# Recognizing the receiver domain of a rhizobial response regulator

A surface that mixes greasy side chains with charged ones poses a double problem: a binder must cover the nonpolar patches without leaving nearby polar groups short of partners. The target here, a response regulator of the Rhizobium/Agrobacterium group containing a CheY-like receiver domain and an HTH DNA-binding domain, offers such a surface. The binder is an antibody Fv. Nothing here has been measured, and every structure and outcome comes from computational prediction.

Target sequence: MVNILIVEDQWLLSSAVEEAVLSLGHEAIGTATTAKEAYELADKAQVAFVDVNLIDGATGPEIGRRLAADGVTVVFMTGNPEQLGSGVDGALGVISKPVMDLELVETIQFATDHHAGRDCIAPKRFIAFH

Starting design: VH: EVQLVQSGAEVKKPGESLKISCKGSGYTSKGDLIGWVRQMPGKGLEWMGIISLITLFTRYSPSFQGQVTISADKSISTAYLQWSSLKASDTAMYYCARFSVTEPDSLFWGQGTLVTVSS VL: DIVMTQSPDSLAVSLGERATINCKSSQSLRDDMYGIDALAWYQQKPGQPPKLLIYWADKRQSGVPDRFSGSGSGTDFTLTISSLQAEDVAVYYCQQYYNSSMTFGQGTKVEIK

Predicted complex (target, then binder):
Amino acid sequence: MVNILIVEDQWLLSSAVEEAVLSLGHEAIGTATTAKEAYELADKAQVAFVDVNLIDGATGPEIGRRLAADGVTVVFMTGNPEQLGSGVDGALGVISKPVMDLELVETIQFATDHHAGRDCIAPKRFIAFH
Amino acid sequence: EVQLVQSGAEVKKPGESLKISCKGSGYTSKGDLIGWVRQMPGKGLEWMGIISLITLFTRYSPSFQGQVTISADKSISTAYLQWSSLKASDTAMYYCARFSVTEPDSLFWGQGTLVTVSS
Amino acid sequence: DIVMTQSPDSLAVSLGERATINCKSSQSLRDDMYGIDALAWYQQKPGQPPKLLIYWADKRQSGVPDRFSGSGSGTDFTLTISSLQAEDVAVYYCQQYYNSSMTFGQGTKVEIK
């Protein structure tokens, strides 16, 4: 069981991620829609799924960088992957929206397995950062 | 049957505190979100904010941030809306709703709580 | 916030005639993840809580009569009552649930002409 933070303002995606997280036997510790909300939950997070654009602007990349610096396993999930440039230090990578139900499950399994140090296979559309 | 039962009507004076409740009673646990909606007399519906019964995380509409407190006790499936100091402009009907965004057809509304604030 | 604008504010329609209510959002409600529009329609009668009619812009809720239909996409949406009945006198609201602001339109009052 892994504590998962969702950083996303779109209701349908954040709800789908929460449901998938719970169905896989993990805990959704919350959904943050701003940097402030994300940092309030950061101490509890082991894995985070982060969008680039949030209510408070394009704050996702800095949120992801700070979470990763604190040891959180970070995967970006966004319709604007170009705004991540060559990547975000410490984050695993990005998968671009839309993310279908099966691919969402694969992405969660990948991130949680990676966090646990287990062998894992990235989804086909995942773009790793270096 | 699934119902949301809200606390009874309130008559208050400006400056008083108030906490109203929304209790889930029913035979299904569909929907983990409880939302609060204000309807001022003769006016439309206004979204106030939401709480997750799983995580207890809250999100407020910008117009209501800092104006009210939304909380919950998940052990009794109850959400709360509270004011530390009521104003006459808080006179309205207050609805709660329980829902899931991925199953929008699983929506349940409370009966409403009328709050009257007058000197 | 996403602003939801309904038109008209009020509408008088003869029994058995068509009623049409429009709703426009200040930005697209299209959810690319599921290919749906995050728009709902509600009916509210005096002294009652709102009742869901339509979700995902065009899906009729269980128990809602066939005369109610939703259409549109992106930013422009329509609720149609194909043959107005006496029990359809109410205020109708659109709502976006695309993001956490979950904004309602201002409402459209439907009356018998």
């Amino acid at each position: 069981m892994v504590n998962i933070l969702i950083v996303e303002d779109q209701w349908l995606l954040s709800s789908a991620v929460e449901e998938a997280v719970l169905s896989l036997g993990h805990e959704a510790i919350g959904t943050a829609t701003t940097a402030k909300e994300a940092y309030e939950l950061a101490d509890k997070a082991q894995v985070a799924f982060v969008d680039v654009n949030l209510i408070d602007g394009a704050t996702g990349p800095e949120i992801g960088r700070r979470l990763a610096a604190d040891g959180v396993t970070v995967v970006f999930m966004t319709g604007n992957p170009e705004q991540l440039g060559s990547g975000v230090d410490g984050a695993l990578g990005v998968i671009s929206k839309p993310v279908m139900d099966l691919e969402l499950v694969e992405t969660i399994q990948f991130a949680t397995d990676h966090h646990a140090g287990r062998d894992c296979i990235a989804p086909k559309r995942f773009i790793a950062f270096h | 049957e699934v119902q949301l039962v809200q606390s009874g009507a309130e008559v208050k004076k400006p400056g008083e505190s108030l906490k109203i409740s929304c209790k889930g009673s029913g035979y299904t646990s569909k929907g983990d979100l409880i939302g609060w909606v204000r309807q001022m007399p003769g006016k439309g519906l206004e979204w106030m904010g939401i709480i997750s019964l799983i995580t207890l995380f809250t999100r407020y509409s910008p117009s209501f941030q800092g104006q009210v407190t939304i909380s919950a006790d998940k052990s009794i499936s109850t959400a709360y809306l509270q004011w530390s100091s009521l104003k006459a402009s808080d006179t309205a009907m207050y609805y709660c709703a329980r829902f899931s965004v991925t199953e929008p057809d699983s929506l349940f509304w409370g009966q409403g709580t009328l709050v009257t604030v007058s000197s | 916030d996403i602003v939801m604008t309904q038109s008209p504010d009020s509408l008088a329609v003869s029994l058995g005639e068509r009623a049409t209510i429009n709703c426009k959002s200040s930005q697209s409600l299209r959810d690319d993840m599921y290919g749906i529009d995050a728009l709902a329609w509600y009916q509210q009668k005096p002294g009652q809580p709102p009742k869901l009619l339509i979700y995902w812009a065009d899906k009729r809720q269980s128990g809602v009569p066939d005369r109610f239909s939703g259409s549109g996409s992106g930013t422009d949406f329509t609720l149609t009552i194909s043959s107005l009945q006496a029990e359809d006198v109410a205020v109708y609201y659109c709502q976006q649930y695309y993001n956490s602001s979950m904004t309602f339109g201002q409402g459209t009052k439907v009356e018998i002409k």

Heavy- and light-chain residues carry the prefixes H: and L: and are numbered sequentially along each chain; target residues have no prefix. At the outset, both chains gather around the helical residues Trp11 and Leu12, close to the acidic Glu18, while CDR-L1 reaches the loop bearing Val99. Each candidate is compared with the parent sequence, the best design up to that point.

## 1. L:p.Ser100Met and L:p.Met102Trp

L:Ser100 and L:Met102, both in CDR-L3, rest against Trp11. Following these substitutions, the binder is predicted to hold the target less tightly, and the parent sequence stays.

No reliable pose emerges, so the new contacts are unknown. Enlarging two neighbours of the same indole ring may crowd it, but neither substitution can be singled out.

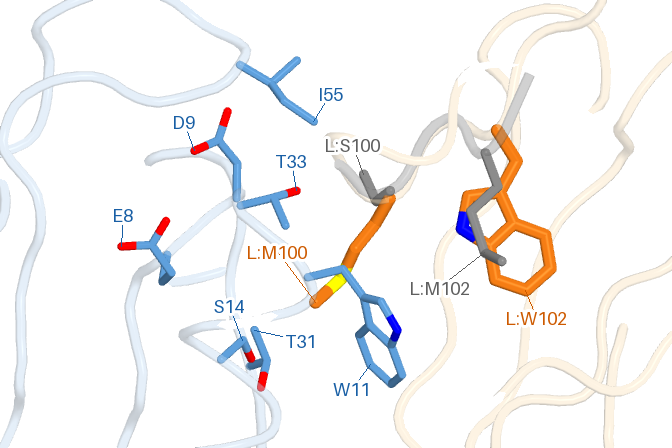
L:p.Ser100Met and L:p.Met102Trp near Trp11, Ser14 and Thr31, with old side chains gray, new ones orange and target residues blue. Only one of the repeated predictions is pictured each time, with dashes for its possible hydrogen bonds; the discussion ignores those that don't recur across predictions.

## 2. L:p.Asp31Gly and L:p.Asp32Lys

In CDR-L1, L:Asp31 lies against Leu12 and L:Asp32 grazes Pro98. In this variant, predicted recognition is poorer, and both aspartates are retained.

The model cannot place the candidate with confidence. Glycine may loosen the loop, and lysine reverses a charge near the target's Lys97; either could contribute.

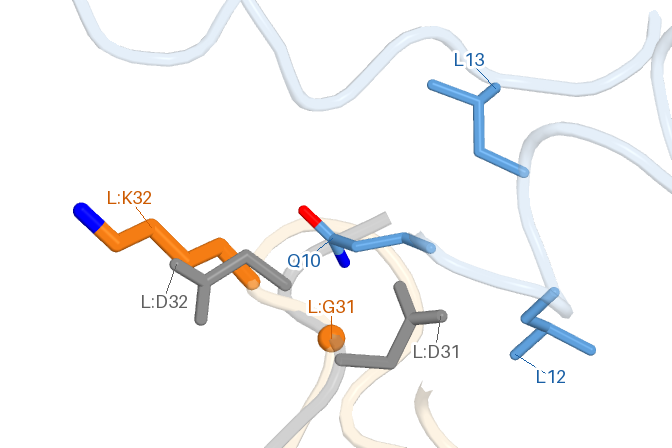
L:p.Asp31Gly and L:p.Asp32Lys, laid onto the earlier design's pose, beside Gln10, Leu12 and Leu13.

## 3. L:p.Met33Asn

L:Met33, in CDR-L1, makes nonpolar contact with Leu13 and Val99. Our model suggests that asparagine greatly enhances recognition, and this candidate becomes the parent sequence.

L:Asn33 fits against Leu13, Lys97 and Pro98 and hydrogen-bonds to the backbone of Val99. Next door, L:Tyr34 gains contact with Leu13 and Met100, while L:Asn99 loses its packing on Asp9. Loops often expose backbone groups that need partners, and a compact amide can satisfy one where methionine cannot. That bond and the closer fit around it probably explain the gain.

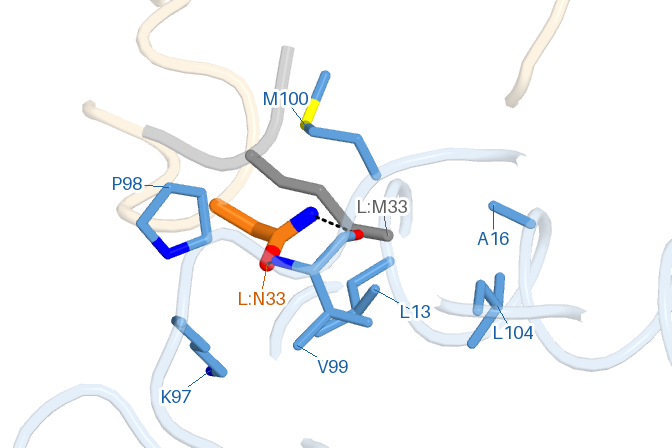
L:p.Met33Asn among Leu13, Lys97, Pro98, Val99 and Met100.

## 4. L:p.Tyr97Phe

L:Tyr97, in CDR-L3, only brushes Trp11. Modelled in complex with the target, the phenylalanine variant seems no different as a binder and is not adopted.

L:Phe97 settles against Trp11 and Leu12, but contacts of H:Thr102 with Ser15 and of L:Ser100 with Trp11 disappear. The gains may offset the losses, and the tyrosine hydroxyl appears dispensable.

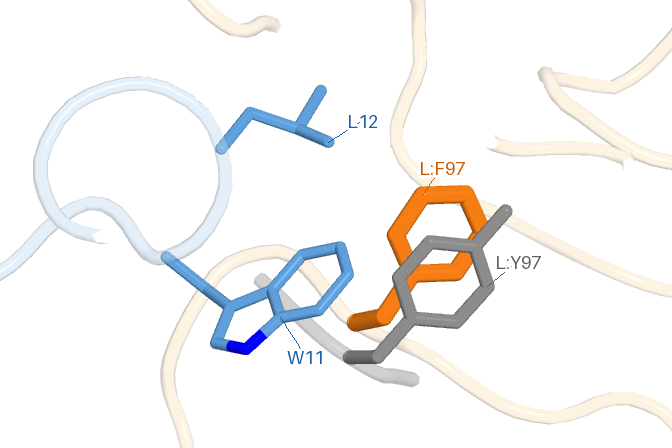
L:p.Tyr97Phe beside Trp11 and Leu12.

## 5. L:p.Asn33Trp

L:Asn33 touches Leu13, Lys97 and Pro98 and bonds to the Val99 backbone. Tryptophan here is flagged for a possible large loss of predicted affinity, so asparagine stays.

There is no trustworthy pose to inspect. A rigid indole is probably too big for the space and unable to reproduce the amide's hydrogen-bond geometry.

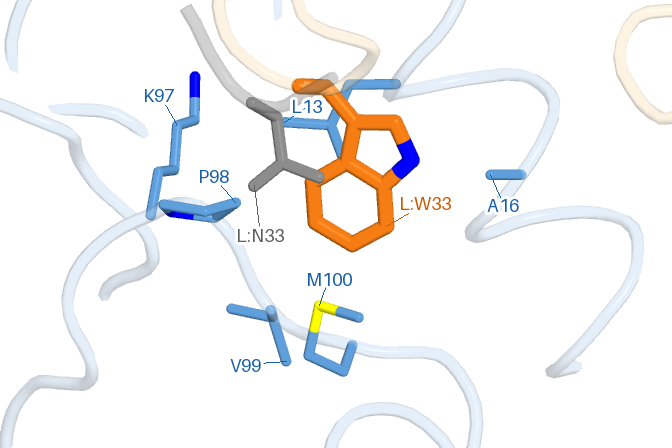
L:p.Asn33Trp with Leu13, Ala16 and the stretch from Lys97 to Met100.

## 6. H:p.Thr55Asn and L:p.Asn99Thr

H:Thr55, in CDR-H2, skims Glu18 and Ala28, and L:Asn99, in CDR-L3, skims Asp9 and Trp11. With both substitutions, the binder is expected to hold the target more tightly, and both enter the parent sequence.

H:Asn55 forms a hydrogen bond with Glu18, whereas L:Thr99 remains peripheral. An amide reaches farther than threonine's hydroxyl and is a natural donor to a carboxylate. This is a plausible source of the gain, although the pair is not separated.

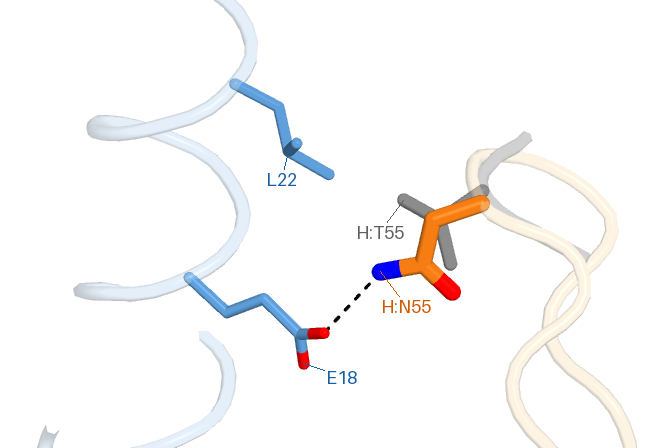
H:p.Thr55Asn near Glu18 and Leu22, with the old binder laid onto the new pose.

## 7. H:p.Leu33Asp and H:p.Thr102Leu

H:Leu33, in CDR-H1, leans on Trp11, and H:Thr102, in CDR-H3, on Leu12. Computed recognition is better in this variant, and both substitutions are carried forward.

H:Asp33 still touches Trp11, while H:Leu102 lies along the helix over Ser15, Ala16 and Glu19. L:Trp56 gains contact with Leu12, and H:Val101 leaves Ser15. Leucine can cover the small alanine and the aliphatic stem of glutamate, so broader burial may account for the improvement, though the aspartate's share is unknown.

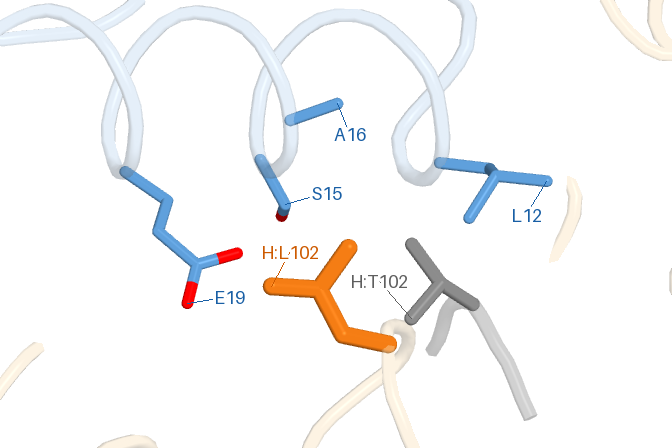
H:p.Thr102Leu beside Leu12, Ser15, Ala16 and Glu19.

## 8. H:p.Arg59His and L:p.Tyr34Leu

H:Arg59, in CDR-H2, bonds to the Thr31 backbone and forms a salt bridge with Glu37. L:Tyr34, in CDR-L1, covers Leu12 and Leu13. The model suggests that these substitutions severely hinder recognition, and neither is kept.

H:His59 scarcely reaches Thr31, and L:Leu34 contacts Leu12 and Met100 but not Leu13. H:Leu102 loses its hold on the helix, although H:Asp33 gains a hydrogen bond to Trp11 and H:Val101 returns to Ser15. Histidine lacks arginine's reach and dependable charge, and leucine lacks tyrosine's broad face. Both shortcomings may matter.

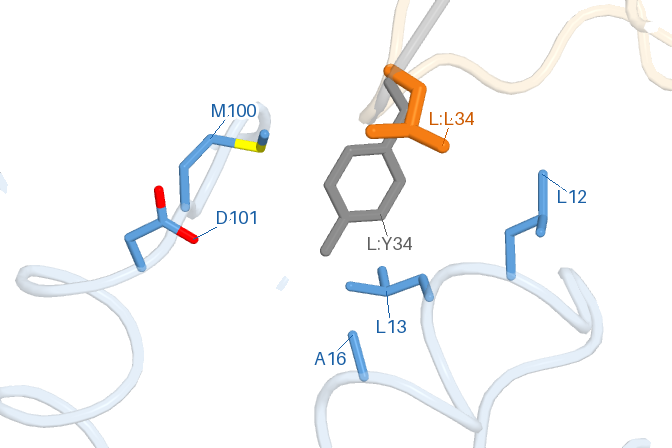
L:p.Tyr34Leu with Leu12, Leu13, Ala16 and Met100.

## 9. H:p.Phe99Ile

H:Phe99, in CDR-H3, sits against Trp11. In the modelled complex, the isoleucine variant appears about as good a binder as the parent sequence, which remains in place.

H:Ile99 maintains the contact. Nonpolar bulk seems sufficient here, with no evident need for an aromatic ring.

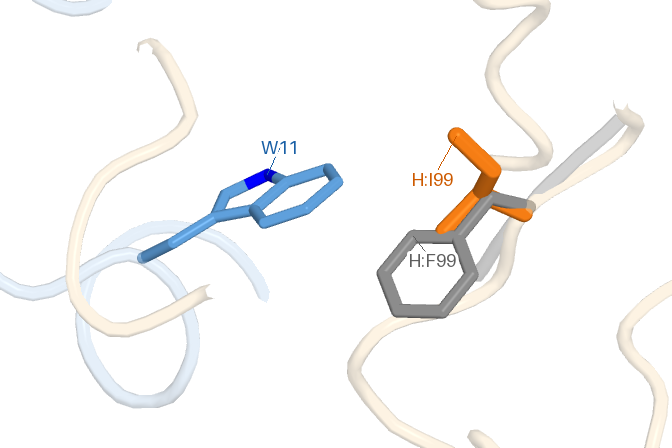
H:p.Phe99Ile next to Trp11.

## 10. H:p.Leu102Ser and L:p.Thr99Lys

H:Leu102 spans Ser15, Ala16 and Glu19, while L:Thr99 lightly touches Asp9, Trp11 and Ile55. The pair is flagged for a possible steep fall in computed affinity and is discarded.

H:Ser102 hydrogen-bonds to Glu19, and L:Lys99 meets Ile55. H:Ile50 and H:Val101 come away from Trp11, and H:Asn55 loses its bond to Glu18. H:Ile54 now touches Glu18, and H:Asp33 bonds to Trp11 but lies close to Glu18's like charge. The new hydrogen bonds apparently cannot repay the lost packing and added repulsion, whichever substitution drives the shift.

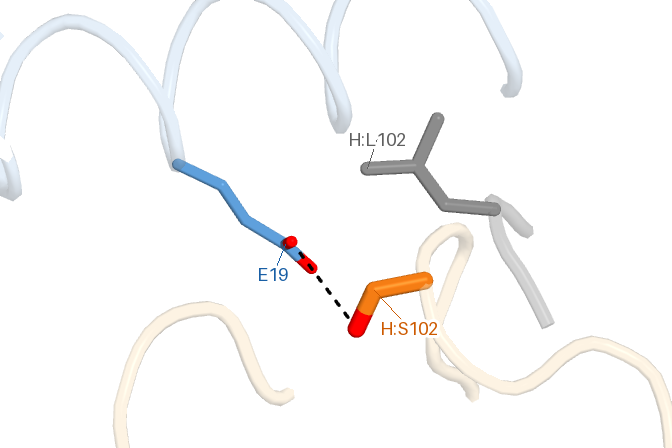
H:p.Leu102Ser beside Glu19, with the old binder laid onto the new pose.

## 11. H:p.Ile54His and H:p.Val101Ile

H:Ile54, in CDR-H2, rests on Leu22, and H:Val101, in CDR-H3, on Trp11 and Leu12. After these substitutions, the binder is predicted to hold about as tightly as before, and the parent sequence is unchanged.

Both new residues keep their predecessors' partners, while H:Leu102 slips off Glu19. Isoleucine's extra carbon appears to find no additional partner.

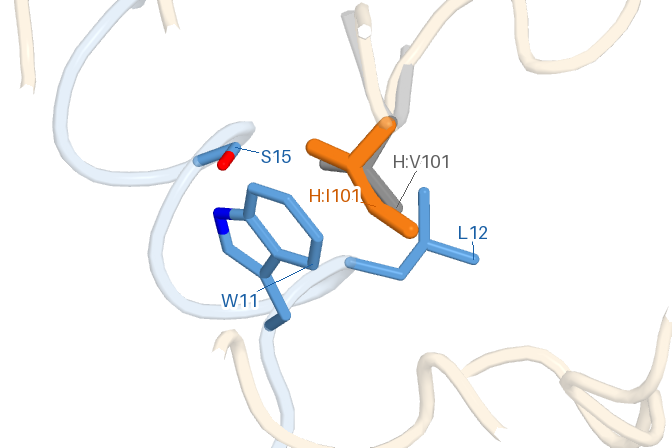
H:p.Val101Ile with Trp11, Leu12 and Ser15.

## 12. H:p.Ile54His

Here only H:Ile54, the partner of Leu22, is replaced. Predicted recognition is intact but no better, so isoleucine is retained.

Histidine again covers Leu22, suggesting a tolerant position and, by comparison with candidate 11, little effect of H:p.Val101Ile. The bond from H:Asn55 to Glu18 disappears without evident cost, a reason for caution in crediting it with the gain in candidate 6.

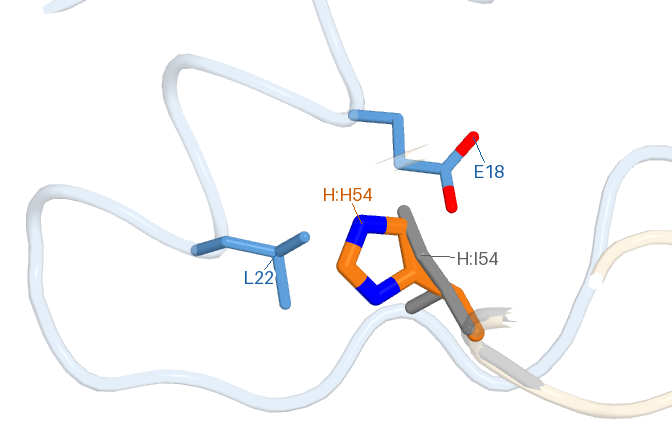
H:p.Ile54His near Glu18 and Leu22.

## 13. L:p.Asn33Ser and L:p.Tyr98Asn

L:Asn33 bonds to the Val99 backbone amid Leu13, Lys97 and Pro98. L:Tyr98, in CDR-L3, both packs against and hydrogen-bonds to Gln10, and its backbone pairs with that of Trp11. Our model suggests that the substitutions greatly impair recognition, and the parent sequence stands.

L:Ser33 loses the bond and only grazes its surroundings, while L:Asn98 keeps just the backbone pairing. The heavy chain shifts too: H:Val101 trades Trp11 for Ser15, H:Leu102 leaves Ser15, and Glu18 loses H:Asn55 and faces the like-charged H:Asp33. Both replacements are probably too short to do their predecessors' work, though their costs cannot be apportioned.

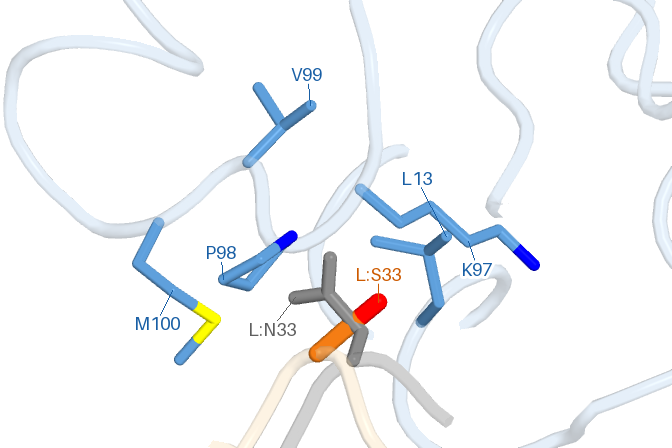
L:p.Asn33Ser among Leu13, Lys97, Pro98, Val99 and Met100.

## 14. L:p.Tyr34Leu and L:p.Tyr98Glu

L:Tyr34 covers Leu12 and Leu13, and L:Tyr98 engages Gln10 and the Trp11 backbone. Modelled with the target, this variant seems a much weaker binder and is set aside.

No dependable pose is found. Two aromatic faces are removed, and glutamate may bring negative charge near Asp9. Every candidate lacking either tyrosine fares badly, but always with a second substitution present.

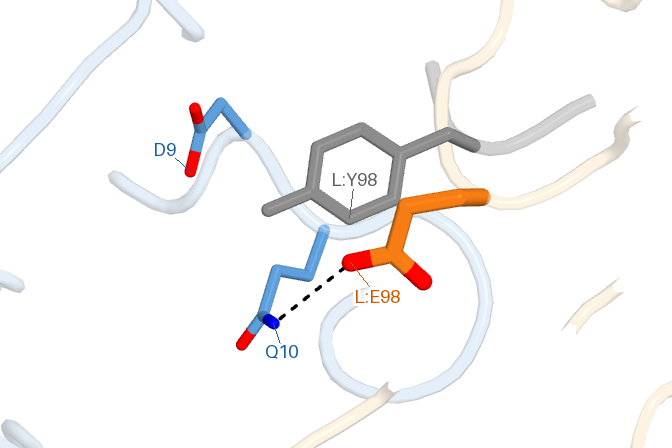
L:p.Tyr98Glu beside Asp9 and Gln10.

## 15. H:p.Asp33His and L:p.Ser100Arg

H:Asp33 and L:Ser100 both touch Trp11. This pair is flagged as probably neutral for predicted affinity and is not carried forward.

H:His33 stays on Trp11. L:Arg100 lies against Trp11 and Thr31, hydrogen-bonds to Ser14 and Ser15, and forms a salt bridge with Glu18, while L:Asp31 gains contact with Leu12. The richer contacts do not explain the flat outcome, although stripping water from charged groups may cancel their benefit. A long side chain evidently can fit at L:100, so size there alone is unlikely to explain candidate 1.

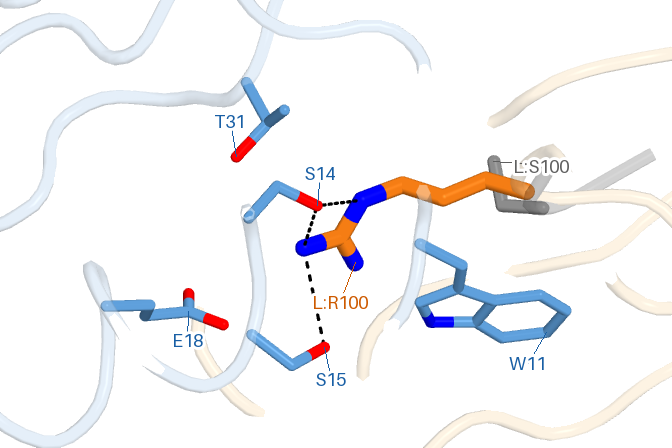
L:p.Ser100Arg with Trp11, Ser14, Ser15, Glu18 and Thr31.

## The resulting design

The best design overall is candidate 7, which carries L:p.Met33Asn, H:p.Thr55Asn, L:p.Asn99Thr, H:p.Leu33Asp and H:p.Thr102Leu. It is predicted to bind far better than the starting design, with a confidently modelled interface.

Final design: VH: EVQLVQSGAEVKKPGESLKISCKGSGYTSKGDDIGWVRQMPGKGLEWMGIISLINLFTRYSPSFQGQVTISADKSISTAYLQWSSLKASDTAMYYCARFSVLEPDSLFWGQGTLVTVSS VL: DIVMTQSPDSLAVSLGERATINCKSSQSLRDDNYGIDALAWYQQKPGQPPKLLIYWADKRQSGVPDRFSGSGSGTDFTLTISSLQAEDVAVYYCQQYYTSSMTFGQGTKVEIK

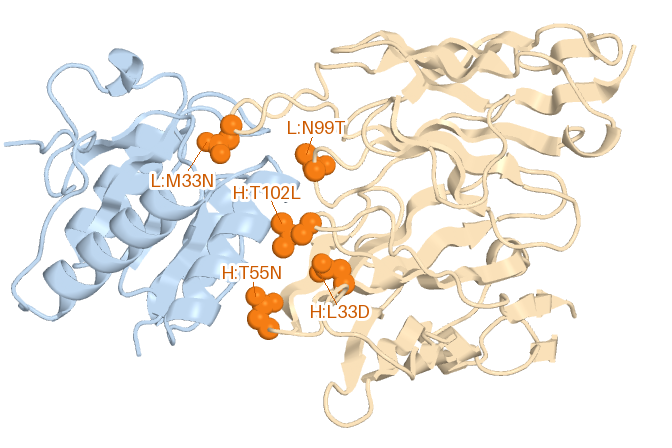
The whole final complex, with the target pale blue, the binder pale orange and side chains that differ from the start shown as orange spheres.

## What the target asks of a binder

The predictions favor a largely nonpolar enclosure for Trp11 and Leu12. H:Ile50, H:Phe99, H:Val101, L:Tyr97 and L:Met102 surround the indole, while L:Tyr34, L:Ile36 and L:Trp56 help cover the leucine. Conservative nonpolar exchanges at H:99, H:101 and L:97 appear tolerated, as does some variety at H:33, H:54 and L:100.

Around this core, they favor polar groups of the right reach. The clearest case is a compact amide at L:33, bonded to the Val99 backbone. Evidence from paired substitutions also supports arginine at H:59 for Thr31 and Glu37, tyrosines at L:34 and L:98 for Leu13 and Gln10, and leucine at H:102 along the helix. L:Asp32, which pairs with Lys97 in the final model, seems worth keeping, while the case for an amide at H:55 is less firm.

The predictions argue against tryptophan at L:33, against enlarging L:100 and L:102 together, and against shrinking the side chains that hold the helix and loops. Negative charge close to Glu18 also merits caution. Added hydrogen bonds and salt bridges bring no assured gain, and the favored designs keep the packing around Trp11 intact.